# Reading a nanobody interface with CheW

A glutamate sits midway along a strand of the chemotaxis protein CheW, placing a negative charge amid valine and isoleucine side chains. This strand and its surroundings form the target site for a nanobody.

Target sequence: MAERQYVIFKLCGEEYGVAIQHVQEITEYKQATSVPNVPDFIEGIINLRGNITPIVSLKKKFNLQEKEIKESNRIIIINLMDKQVGFIVDDASQVLTMDEKQIENPPELLTGIERQYIIGIGKVDEKIIILLDLEKILTEKEKQEIQAM

Starting nanobody: EVQLVESGGGVVQPGGSLRLSCAASGFTVGSSFMYWYRQAAGIERELIASILDDGTILYVDSVKGRFTISRDNSENTMYLQMNSLRAEDTGLYYCARFGPAEDGGRPIPFAFRRYWGQGTLVTVSS

Here is the predicted structure of the unmutated complex.
Amino acid sequence: MAERQYVIFKLCGEEYGVAIQHVQEITEYKQATSVPNVPDFIEGIINLRGNITPIVSLKKKFNLQEKEIKESNRIIIINLMDKQVGFIVDDASQVLTMDEKQIENPPELLTGIERQYIIGIGKVDEKIIILLDLEKILTEKEKQEIQAM
Amino acid sequence: EVQLVESGGGVVQPGGSLRLSCAASGFTVGSSFMYWYRQAAGIERELIASILDDGTILYVDSVKGRFTISRDNSENTMYLQMNSLRAEDTGLYYCARFGPAEDGGRPIPFAFRRYWGQGTLVTVSS
């Protein structure tokens, strides 16, 4: 693996990681402008320094319990092809380096949509960190809809 | 303000060598997460090498053994030594830094951003 650093973020108390090489920016929460006729997990768009950026709720995408947006909430921006996409998370303040020995295959009994985008389970200092591929969280149809926005 | 300026690109024959430089200002290379990317025509930028704040070096498989990333803290400069160049190495090479975000020279609390240079062209041909 050429990249072993992960941005660590939280959803509903659980810790997740995304490969830092894909992260363009981590920024404060901004209220998205609603867009009609998009999936429920698309909160809308924001204007990020002249770039119209679609915003995805990971909690809605993962069917997790939603709570009030707090000042600690962050948006993780990744580049998907030629377009930036933001993901709302509860917290994103840590970067960790993980050795391949600290990363295990995902449990075979995972259910739901997590199976397609969970690339591994990191174990660091008694913590369990679910490693995600954010590009795979969106289906090809959903990626096309976001690119058309 | 954070700035990155690449240099050292050029035209070279297959099997040849080039050394790219990334001159940095507004931050310290030796304590930063630093990266080299390349972009061939019609393709997304791809990460090829990184040198982390603790000195850990990572390469993608396509360049391992041929490319060497390094830094010179006294010059605040990162380098990419490219040996055994191939036609498929042709592209625009960018350096990048991931670190605290700023607007107008003012730090944004708890925000992080990837900053890019403008790129330097490497052509491997004839």

All structures and binding effects here are computed, and none has been tested experimentally. Numbering is sequential along each chain rather than by an antibody scheme.

Initially, the binder's CDR3 pairs backbone to backbone with target Q24 and I26, while CDR1, CDR2 and framework residues contact the surrounding surface. Each candidate modifies the working design, the best so far.

## Candidate 1

What follows from mutating Y to T at position 59 and R to P at position 113?

Result: The pair is predicted to diminish binding. Binder Y59 has no stable target contact, but R113 forms a salt bridge with target E25. Proline removes that charge and constrains the backbone, a plausible cause, though the mutations are not separated and the candidate cannot be placed reliably.

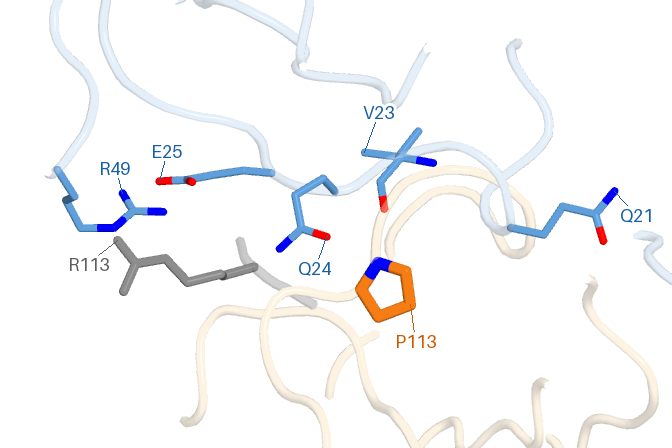
R to P at position 113, overlaid on the earlier pose, with the old side chain gray, the new orange, and target residues including E25 and R49 blue. In every panel, a dashed line is a polar contact in that particular model; only those that persist from model to model count as bonds in the text.

## Candidate 2

How does D to W at position 103 in CDR3 fare?

Result: Predicted binding diminishes. Binder D103 makes no lasting contact and the mutant's placement is uncertain, so contacts do not explain the loss.

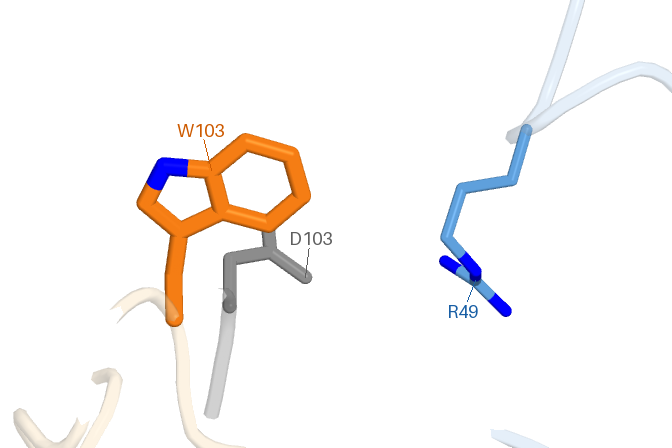
D to W at position 103, overlaid on the earlier pose, with target R49.

## Candidate 3

What does R to H at position 113 do?

Result: It is predicted to diminish binding. No dependable pose emerges, but histidine, shorter and mostly neutral, probably cannot replace arginine's salt bridge to target E25.

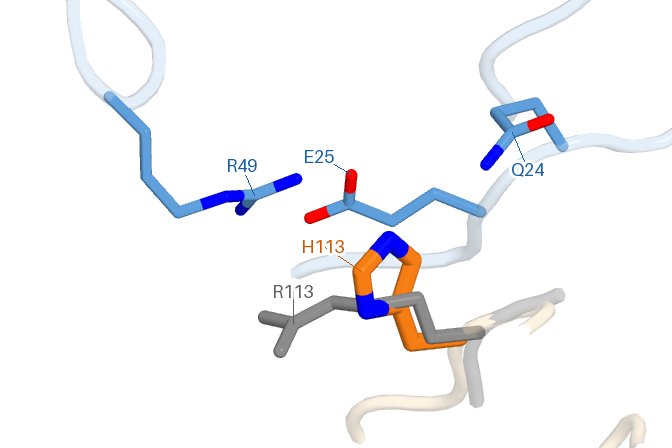
R to H at position 113, with target Q24, E25 and R49.

## Candidate 4

What about Y to L at position 35 in CDR1?

Result: Binding is expected to diminish. Binder Y35 only grazes target I20, and the mutant has no reliable pose. The aromatic ring may support neighboring residues, but contacts leave the cause open.

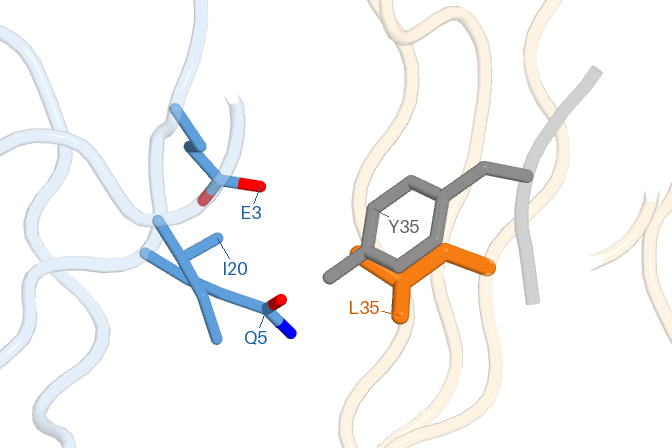
Y to L at position 35, with target E3, Q5 and I20.

## Candidate 5

How do F to E at position 33 and Y to G at position 59 combine?

Result: Together they diminish predicted binding, leaving the pose uncertain. Binder F33 rests against target Q5, I20 and V95, a largely nonpolar patch likely to disfavor glutamate. Glycine at position 59 could also contribute by loosening CDR2.

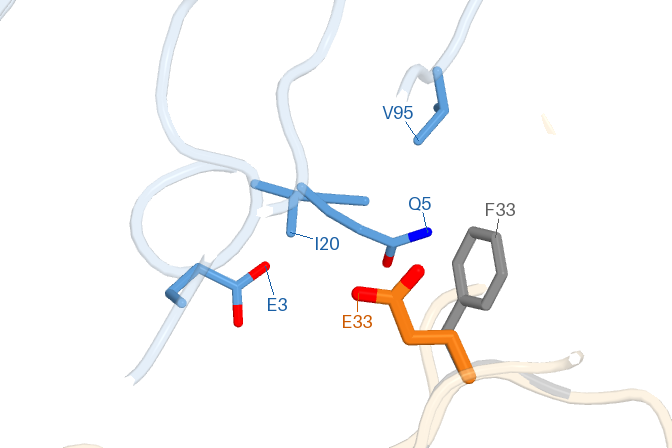
F to E at position 33, overlaid on the earlier pose, with target Q5, I20 and V95.

## Candidate 6

What is the effect of S to P at position 31?

Result: Predicted binding is about the same. Neither residue holds a target contact. Target Q5 gains a hydrogen bond from binder Y35 and loses its packing with F33, perhaps an even trade. The starting nanobody remains the working design.

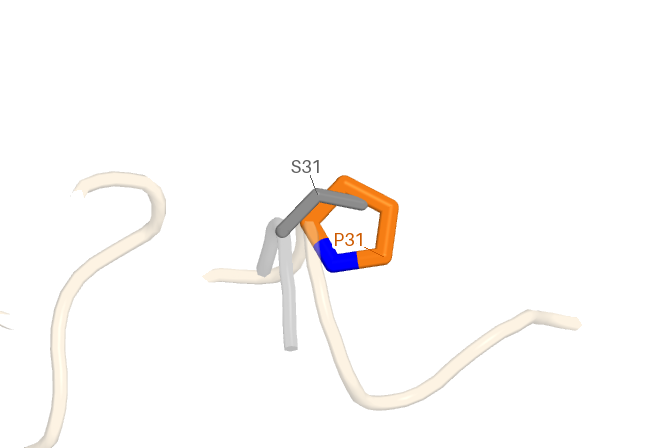
S to P at position 31, with no target residue close enough to show.

## Candidate 7

How does binding respond to F to Y at position 112?

Result: The mutation is predicted to boost binding and is kept. Both residues lie against target I26 and share a backbone hydrogen bond with it. The added hydroxyl may suit the polar surroundings, but the unchanged contacts offer no explanation.

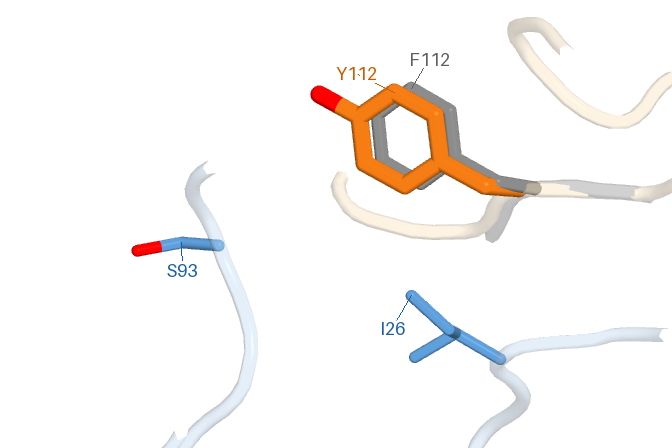
F to Y at position 112, with target I26 and S93.

## Candidate 8

What comes of P to N at position 109?

Result: Modeled binding diminishes. Neither residue consistently touches the target, so proline may help indirectly by stiffening CDR3.

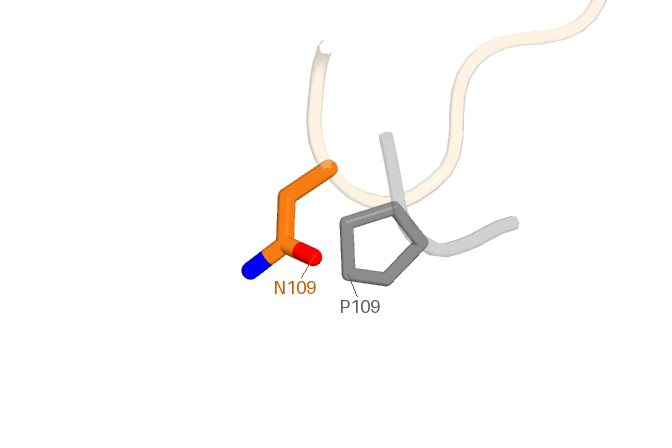
P to N at position 109, with no target residue close enough to show.

## Candidate 9

Where does A to V at position 111 lead?

Result: A boost in binding is predicted, and V111 joins the working design. Alanine only brushes target I26, whereas valine packs against E25 and T27. Its larger, branched side chain probably fits the strand's surface more fully.

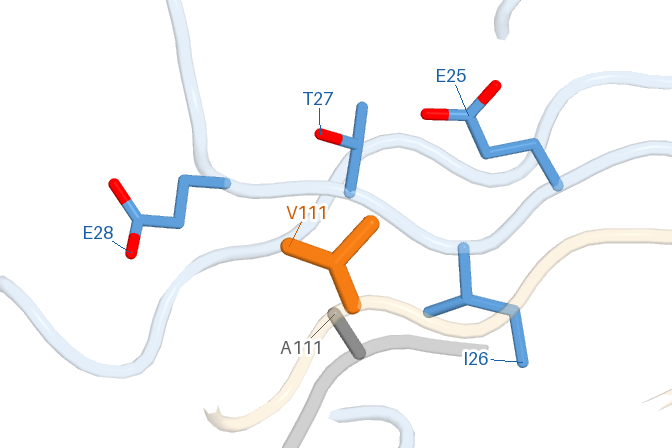
A to V at position 111, with target E25, I26, T27 and E28.

## Candidate 10

What does V to Q at position 111 do?

Result: It is predicted to diminish binding sharply. Glutamine still touches target T27 and adds a hydrogen bond to it, but loses contact with E25. That bond apparently cannot compensate for replacing a compact nonpolar group with a flexible polar one.

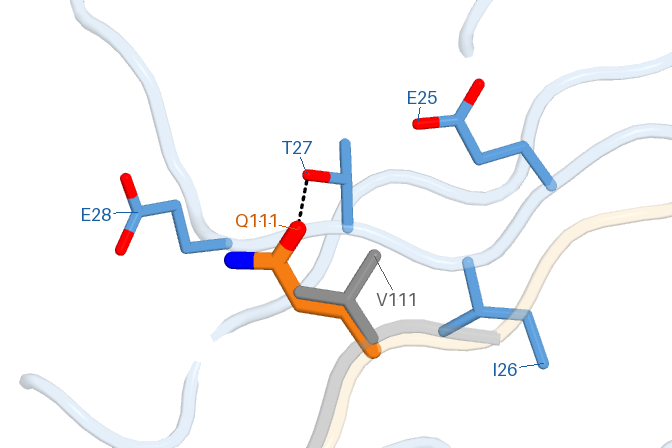
V to Q at position 111, with target E25, T27 and E28.

## Candidate 11

What happens with F to W at position 98 and F to G at position 110?

Result: The pair boosts predicted binding, and both are carried forward. Binder W98 retains contact with target I20, V23 and I26, and its larger ring also reaches E25. G110 replaces packing against target R74 with a hydrogen bond from its backbone.

Elsewhere, binder Y35 and L58 gain packing with target Q5, as does Y37 with target Q21, while F33 loses target I20 and V111 loses target E25. Neither mutation can be credited alone.

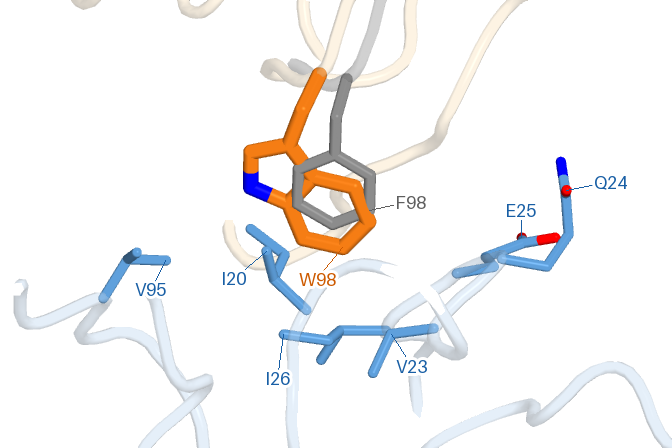
F to W at position 98, with target I20, V23, E25 and I26.

## Candidate 12

How does W to R at position 98 fare?

Result: Predicted binding diminishes greatly, and the complex cannot be modeled with confidence. Tryptophan covers target I20, V23 and I26. Putting a charge on this hydrophobic patch is probably costly, even with E25 nearby.

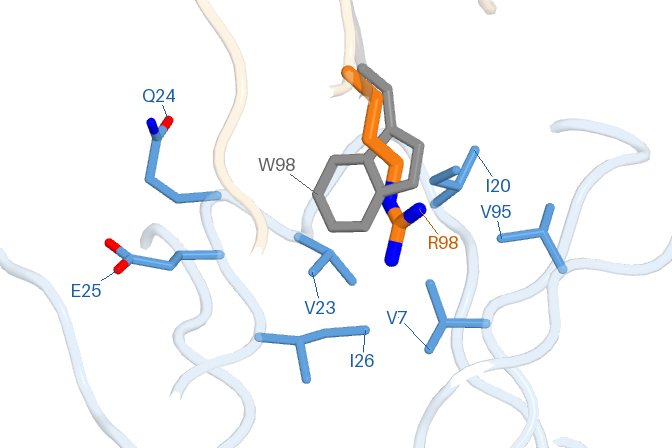
W to R at position 98, overlaid on the earlier pose, with target I20, V23, E25 and I26.

## Candidate 13

What follows from Y to F at position 112 with R to L at position 113?

Result: Binding is predicted to diminish steeply. F112 preserves the contacts with target I26. L113 still touches target E25 but loses the salt bridge, along with arginine's contact with the like-charged R49. Losing the bridge probably matters, although undoing the favorable tyrosine may contribute too.

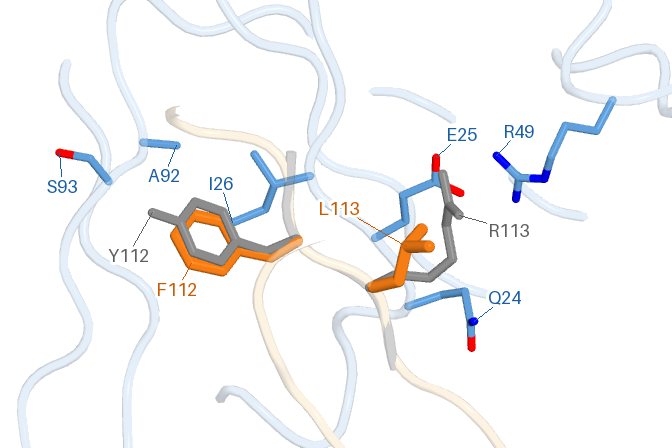
Y to F at position 112 and R to L at position 113, with target E25, I26, R49 and S93.

## Candidate 14

What about V to L at position 111?

Result: Predicted binding holds roughly steady, so valine stays. Leucine keeps valine's current contacts with target T27 and E28 and reaches R74, while binder E44 gains a hydrogen bond to the target M81 backbone. Extra contacts need not bring an advantage.

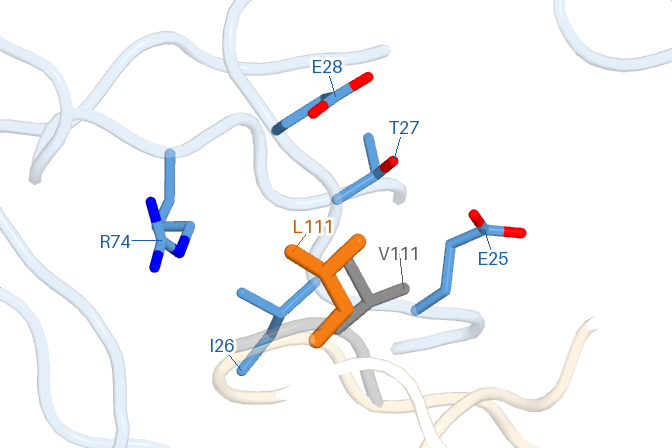
V to L at position 111, with target T27, E28 and R74.

## Candidate 15

What is the effect of R to K at position 114?

Result: Lysine is predicted to boost binding and is kept. It preserves arginine's hydrogen bonds to the backbone of target I20 and V23, and its contacts with Q24. Binder W98 now also reaches target V95, so the slimmer lysine may let its neighbors settle closer.

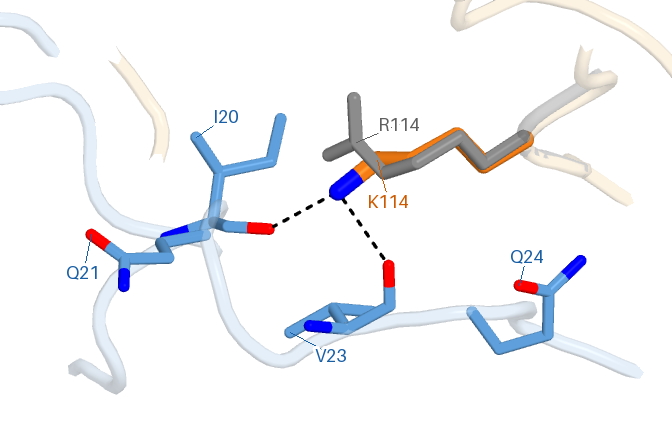
R to K at position 114, with target I20, Q21, V23 and Q24.

## What CheW wants from a binder

Candidate 15 is the best design, combining W98, G110, V111, Y112 and K114. It is predicted to bind far better than the start.

Final sequence: EVQLVESGGGVVQPGGSLRLSCAASGFTVGSSFMYWYRQAAGIERELIASILDDGTILYVDSVKGRFTISRDNSENTMYLQMNSLRAEDTGLYYCARWGPAEDGGRPIPGVYRKYWGQGTLVTVSS

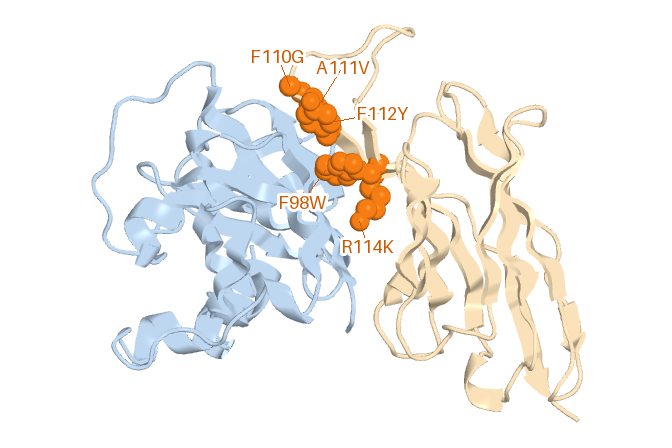
The final complex, with CheW pale blue, the nanobody pale orange and side chains differing from the start as orange spheres.

The predictions favor a CDR3 whose backbone pairs with target Q24 and I26. Along it, they prefer valine or leucine at binder position 111, tyrosine at 112, arginine at 113 opposite target E25, and lysine at 114 bonding to the target backbone. They also favor a large aromatic at 98 over target I20, V23, I26 and V95, with tryptophan's gain seen only alongside G110.

Binder F33, Y35, D103 and P109 are best retained, even where direct contacts are sparse. The models argue against charge on the hydrophobic patch, glutamine at 111 and loss of the positive charge at 113.